# Shaping a minibinder against a winged helix-turn-helix protein

A tyrosine in a loop, just after two glycines, is the most distinctive residue at this site on a winged helix-turn-helix domain-containing protein from a Caulobacteraceae bacterium. It offers a binder both a broad aromatic ring and a hydroxyl group for hydrogen bonding.

Target sequence: MNQTEHAATGAGLSQCDRILAALESKRGHWVAMPDLARIAGGYAVHSRIAELRTRGHRIESMQERRGRKVWSFYRLEAE

Starting minibinder, 82 residues: SRFRGMSLDELERALDDLDRFSRRERRELLQAIAEQAEEEGLGMGFSSSDLDELVDGMSVERLRAFMRRMIRRIRAARRRRQ

In the starting design, binder residues A34, A37, E38, F46, L54, F66 and M70 surround that tyrosine, target Y43. Binder helix 3 also reaches target M33, H46 and the strand from K69 to S72.

Every structure and outcome here is a computed view of the interface, not a laboratory measurement. Each round makes one or more swaps in the reference, the best design so far.

## Round 1: M58→L

Swapping binder M58 for leucine ranks far worse than the starting design. This loop methionine rests against target R38, and leucine keeps that contact while adding target P34. Leucine is branched and less flexible, but the contacts alone do not explain so large a drop.

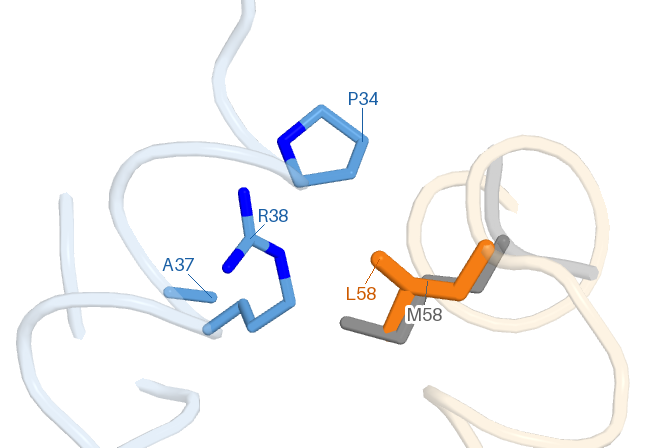
M58→L near target P34, A37 and R38, with the old side chain gray, the new one orange and target residues blue. Dashes in these pictures mark polar contacts in a single prediction; a bond that most other predictions lack is treated as absent in the text.

## Round 2: E53→R

With E53→R in helix 3, the binder comes out far behind in the prediction. The glutamate lies against target M33, V70, W71 and S72, hydrogen bonding to both the backbone and side chain of S72. The variant cannot be placed reliably, plausibly because arginine is longer and donates hydrogen bonds where glutamate accepts them.

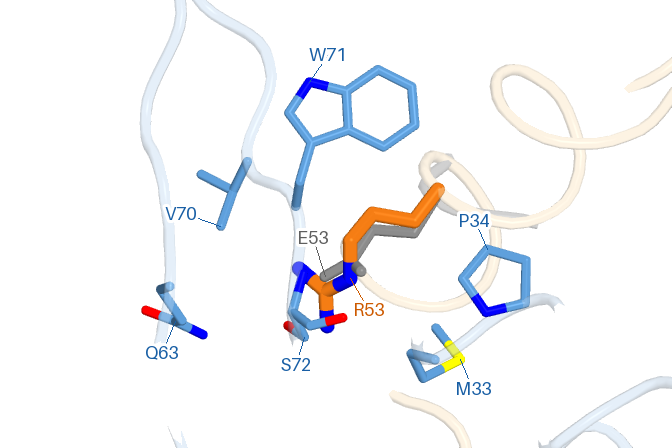
E53→R laid onto the earlier design's pose, among target M33, V70, W71 and S72.

## Round 3: F46→L + M70→R

The pair F46→L + M70→R ranks far worse. Binder F46, in a loop, and M70, in helix 4, both touch target Y43, and no dependable binding arrangement emerges once they change. Removing an aromatic neighbor and adding a charge may spoil the tyrosine's nonpolar surroundings, though neither swap can be blamed individually.

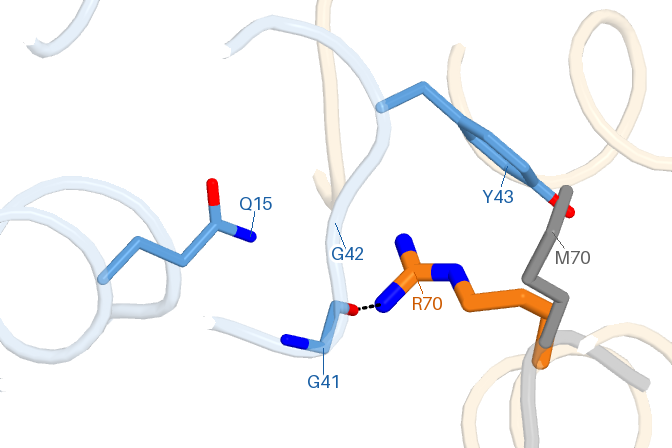
M70→R with target Q15, G41, G42 and Y43.

## Round 4: G43→I + D56→Q

Together, G43→I + D56→Q fall far behind in the prediction. Binder G43, in a loop, only grazes target Y43, while D56 in helix 3 meets target K69 and W71. The variant's position is uncertain. Losing either glycine's backbone freedom or a negative charge beside the lysine could contribute.

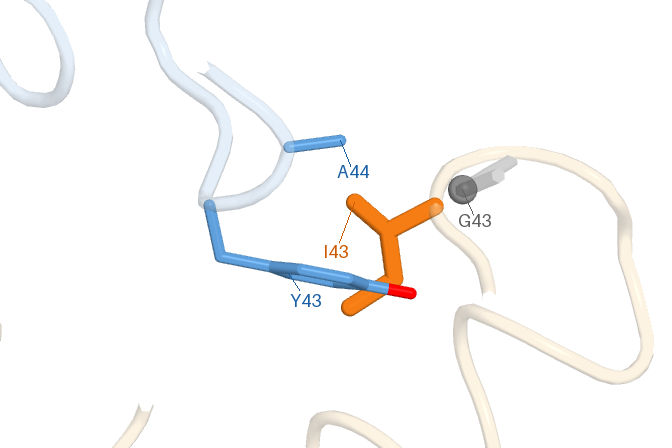
G43→I laid onto the earlier design's pose, beside target Y43 and A44.

## Round 5: E38→F

Phenylalanine in place of binder E38 ranks far worse. From helix 2, the glutamate both touches and hydrogen bonds to target Y43, whereas the variant has no convincing placement. Aromatic rings can stack, but a phenylalanine side chain cannot replace that hydrogen bond, which may matter more here.

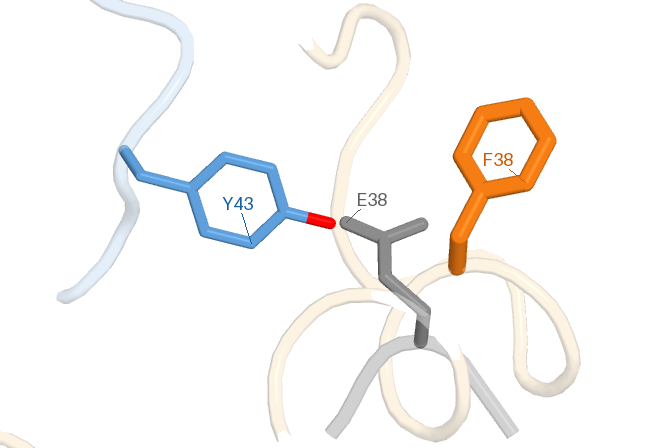
E38→F beside target Y43.

## Round 6: S49→N

The swap S49→N comes out ahead in the prediction and is carried into a new reference. At this helix 3 position, neither serine nor asparagine makes a consistent contact with the target in this comparison, so direct contacts do not explain the gain.

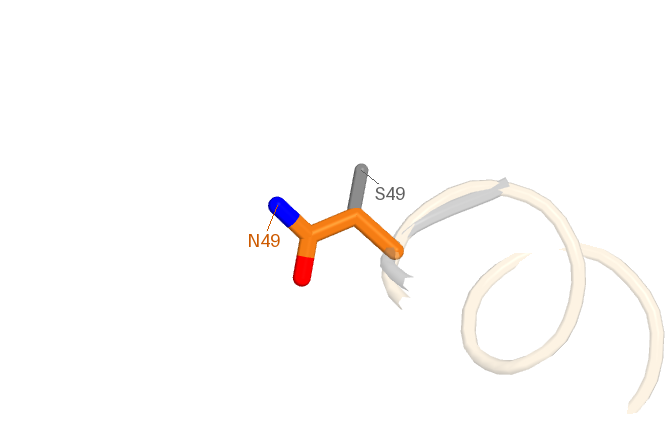
S49→N, with no target residue near enough to be drawn.

## Round 7: D50→E

Lengthening binder D50 to glutamate ranks worse, and the swap is dropped. Both acids hydrogen bond from helix 3 to target H46, and glutamate also reaches target M33.

The binder shifts, however. Its G43 gains a backbone-to-backbone hydrogen bond with target A44, and its M44 meets target G42 and Y43. Meanwhile, binder A34 and A37 lose their packing against Y43, and E38 loses its hydrogen bond. Keeping the H46 bond with a longer side chain may come at the expense of helix 2.

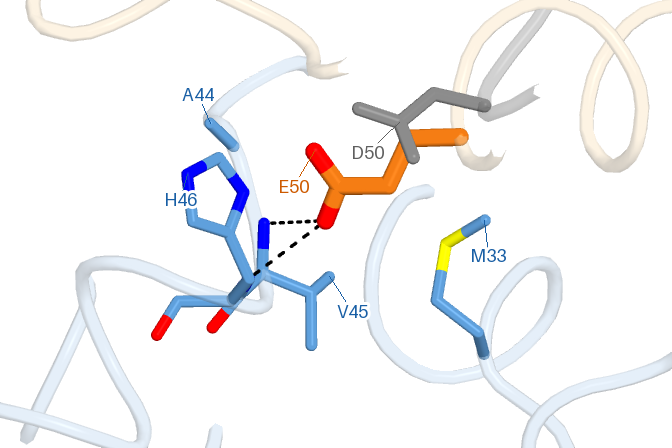
D50→E with target M33, A44, V45 and H46.

## Round 8: M44→D

The design with M44→D ranks better and becomes the reference, with N49 retained. The binder's loop methionine lies against target S47 and R48. Aspartate keeps the S47 contact and forms a salt bridge with R48, suggesting that a small acid suits this polar, positively charged patch better than a hydrophobic chain.

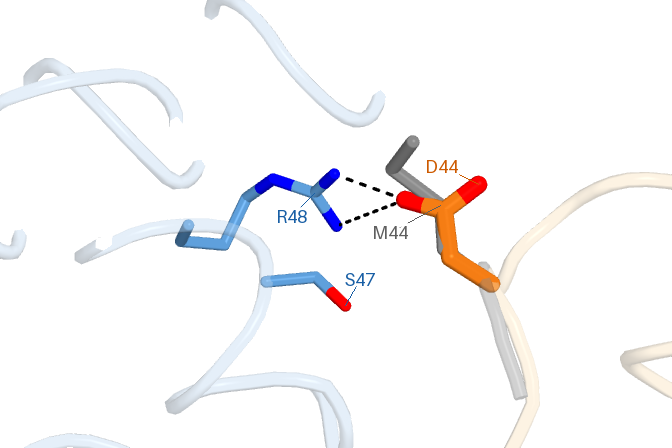
M44→D beside target S47 and R48.

## Round 9: A34→V + F66→M

The combination A34→V + F66→M comes out ahead in the prediction, and both swaps join the reference. In helix 2, valine still touches target Y43 but lacks the backbone hydrogen bond that alanine makes to it. In helix 4, phenylalanine contacts target A37, R38, G41, G42 and Y43, while methionine keeps only A37, G41 and G42.

The binder's loop gains hydrogen bonds through its backbone: L42 to target R48, G43 to target Y43 and D44 to target S47. Lost are the D44 salt bridge and the packing of binder F46 against target Y43 and L54 against target P34. The new bonds may outweigh these losses, but the credit cannot be divided between the swaps.

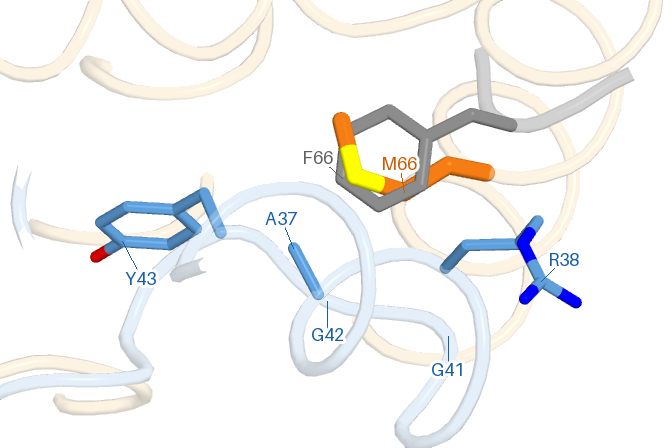
F66→M with target A37, R38, G41, G42 and Y43.

## Round 10: F21→M + R69→Y

Against the new reference, F21→M + R69→Y ranks far worse. Binder loop position 21 has no regular target contact with either side chain. In helix 4, tyrosine keeps R69's contact with target G41 and removes a positive charge near target R18.

Yet the binder moves. Its L42 and D44 lose their backbone hydrogen bonds, although the D44 salt bridge returns. Binder N49, which in this reference hydrogen bonds to the backbone of target V70, also lets go. Removing an apparent repulsion is no guarantee of improvement, though either swap could be responsible.

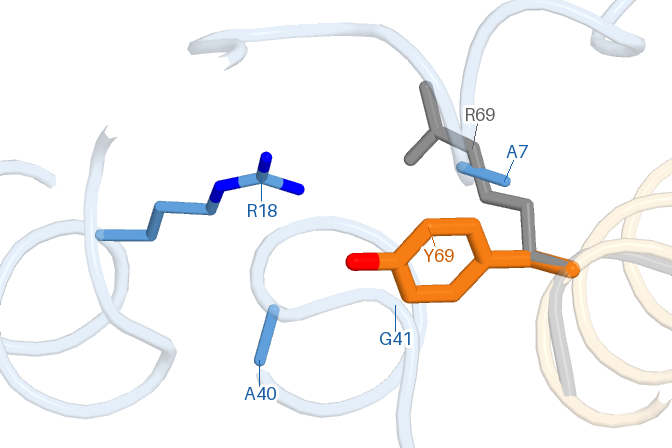
R69→Y with the old binder laid onto the new pose, near target A7, R18, A40 and G41.

## Round 11: M70→F

M70→F leaves the design far behind in the prediction. Methionine in helix 4 touches target Y43, and phenylalanine adds target G42. Binder D44 regains its salt bridge and F46 its packing against Y43, but the backbone bonds from L42, G43 and D44 disappear. The rigid ring may disturb how the binder's loop sits.

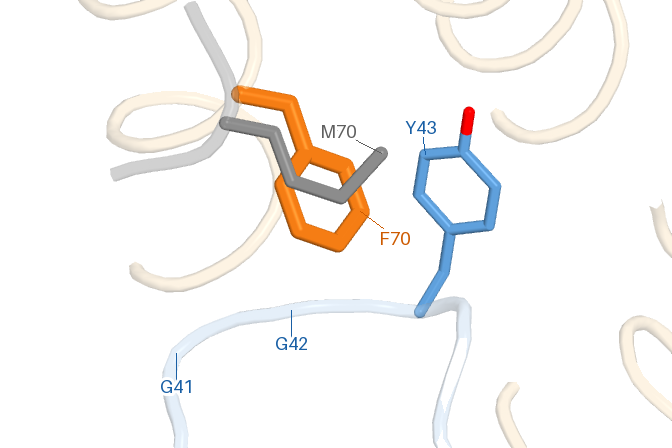
M70→F beside target G41, G42 and Y43.

## Round 12: E53→R

Tried in the current reference, E53→R again ranks far worse. Binder E53 still nestles among target M33, V70 and W71 and hydrogen bonds to S72, while the arginine variant yields no trustworthy complex. The same result in two backgrounds strengthens the inference that this spot favors a hydrogen bond acceptor.

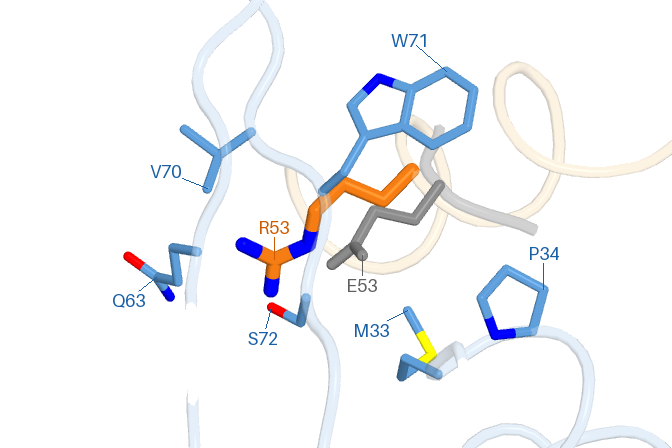
E53→R among target M33, V70, W71 and S72.

## Round 13: L42→V

Shortening binder L42 to valine puts the design far behind in the prediction. Leucine's backbone hydrogen bonds to target R48, while valine makes no lasting contact. Target Y43 loses its packing with binder A37 and E38 and its bond from G43, although F46 packing and the D44 salt bridge return. Valine branches next to the backbone, so it may favor a different loop shape.

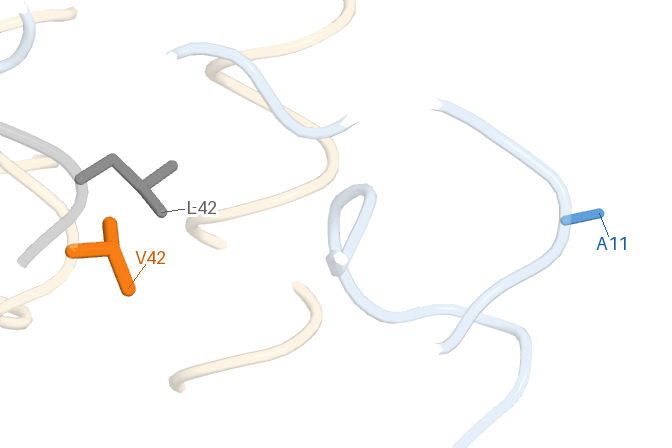
L42→V with target A11.

## Round 14: E38→R

Arginine at binder position 38 ranks far worse. Where glutamate leans on target Y43 and hydrogen bonds to it, arginine hardly meets it. Binder A37 also loses its Y43 contact, and the L42 and D44 backbone bonds vanish. Gains from binder F46 to Y43 and from R69 to the backbone of target R38 do not compensate. Together with round 5, this suggests that the tyrosine is best served by an acceptor here.

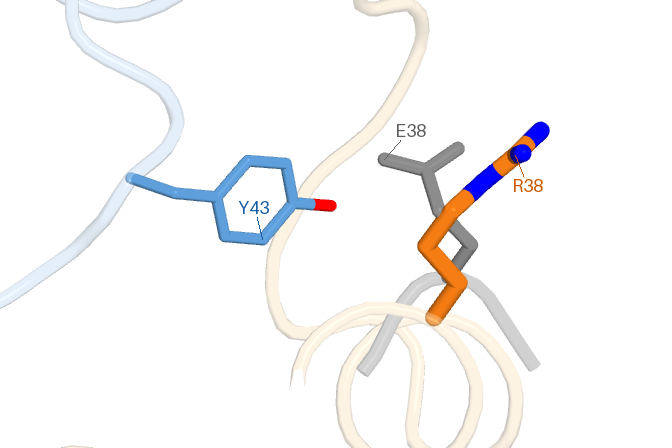
E38→R beside target Y43.

## Round 15: F46→S + M58→E

The prediction puts F46→S + M58→E far behind. Of these binder loop residues, F46 now only brushes target Y43, while M58 lies across target P34, A37 and R38. The variant finds no reliable seat. Glutamate might complement the arginine but seems ill suited to the proline and alanine, and losing F46 could also unsettle the binder's own fold.

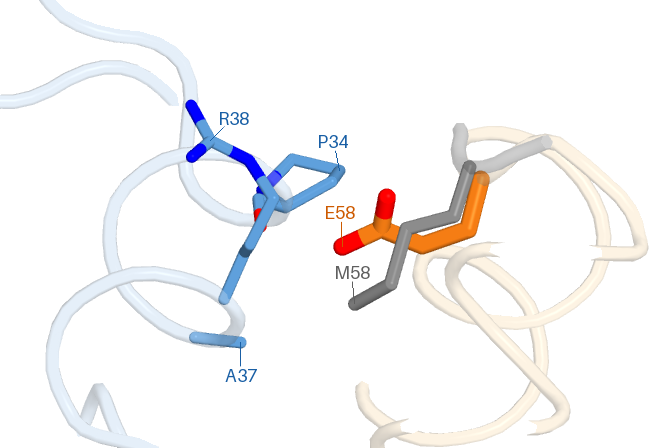
M58→E with target P34, A37 and R38.

## Round 16: V34→I + N49→D

With V34→I + N49→D, the design ranks far worse. Isoleucine in helix 2 touches target Y43 as valine does. In helix 3, aspartate loses asparagine's packing and hydrogen bond with target V70, perhaps because its side chain cannot donate to a backbone carbonyl. Binder E53 also leaves V70, and L42 loses its bond, despite new packing by F46, D50 and E53. Neither swap is tested alone.

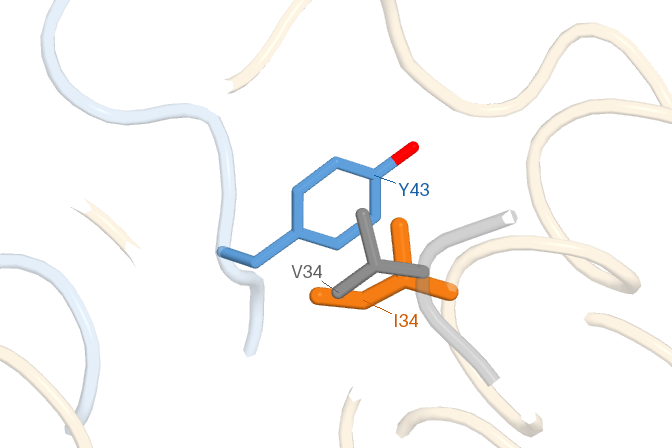
V34→I beside target Y43.

## Round 17: L54→F

L54→F comes out far behind in the prediction. Leucine in helix 3 spans target M33 and Y43, and phenylalanine adds target P34 and A37. Binder F46 gains packing against Y43, but binder A37 loses it, M66 leaves target G41, and L42 no longer bonds to target R48. The larger ring seems to gain contacts at its neighbors' expense.

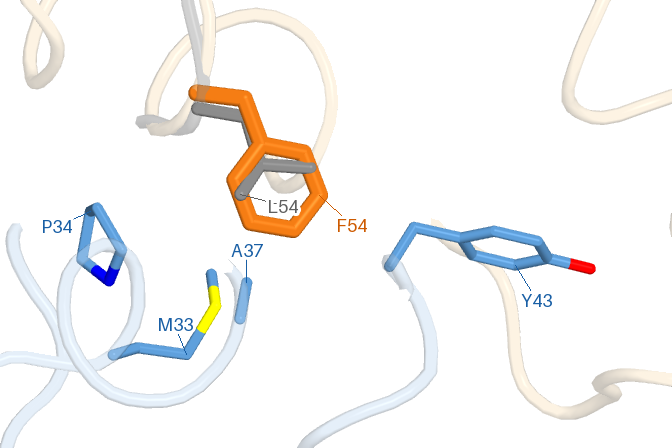
L54→F among target M33, P34, A37 and Y43.

## Round 18: A37→V

Replacing binder A37 with valine ranks far worse. Both side chains touch target Y43 from helix 2. Binder F46 gains packing against Y43 and L54 against target P34, but E38 loses its packing against Y43, and the L42 and G43 backbone bonds break. There may be little room here for more than a methyl group.

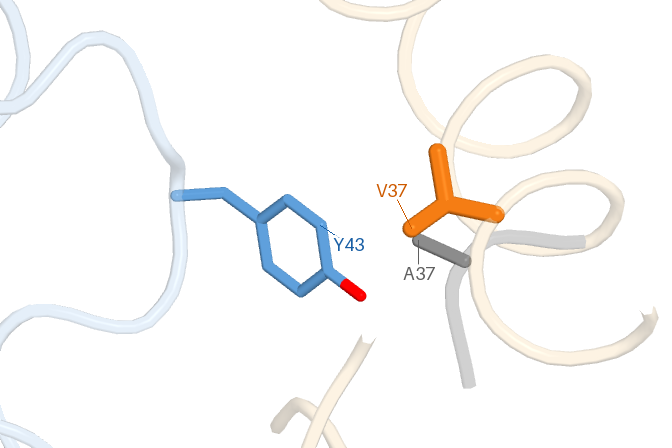
A37→V beside target Y43.

## The resulting design

The best design is the reference from round 9, carrying A34→V + M44→D + S49→N + F66→M. It ranks far better than the start, and its interface is predicted with confidence.

Final sequence: SRFRGMSLDELERALDDLDRFSRRERRELLQAIVEQAEEEGLGDGFSSNDLDELVDGMSVERLRAMMRRMIRRIRAARRRRQ

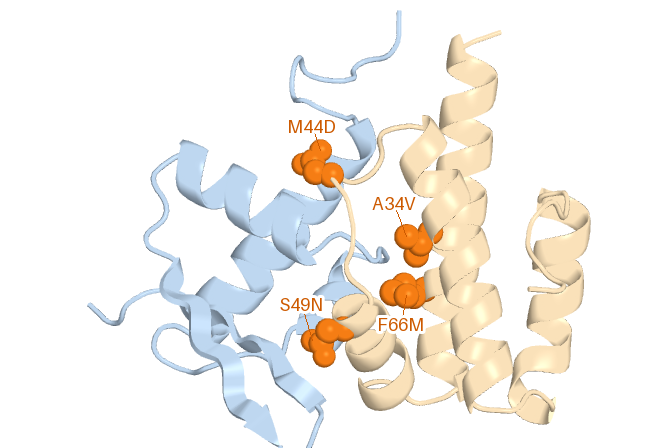
The whole final complex, with the target pale blue, the binder pale orange and side chains that differ from the start as orange spheres.

## What this target wants from a binder

The predictions favor a close fit around target Y43, with binder V34, A37, L54 and M70 supplying nonpolar surface and E38 a hydrogen bond. Nearby, the flexible methionines at binder positions 58 and 66 cover target P34, A37, R38, G41 and G42, though V34 and M66 are supported only as a pair.

Along binder helix 3, they favor specific polar side chains: glutamate at 53 for target S72, the shorter aspartate at 50 for target H46, and asparagine at 49 for the backbone of target V70. In the binder's loop, they favor L42, G43 and D44, whose backbones bond to target R48, Y43 and S47.

The changes to avoid are extra bulk at binder positions 37, 54 and 70, loss of the glutamate at 38 or 53, valine at 42 and leucine at 58. In these predictions, a swap that keeps or adds local contacts often still ranks worse when hydrogen bonds are lost elsewhere in the interface.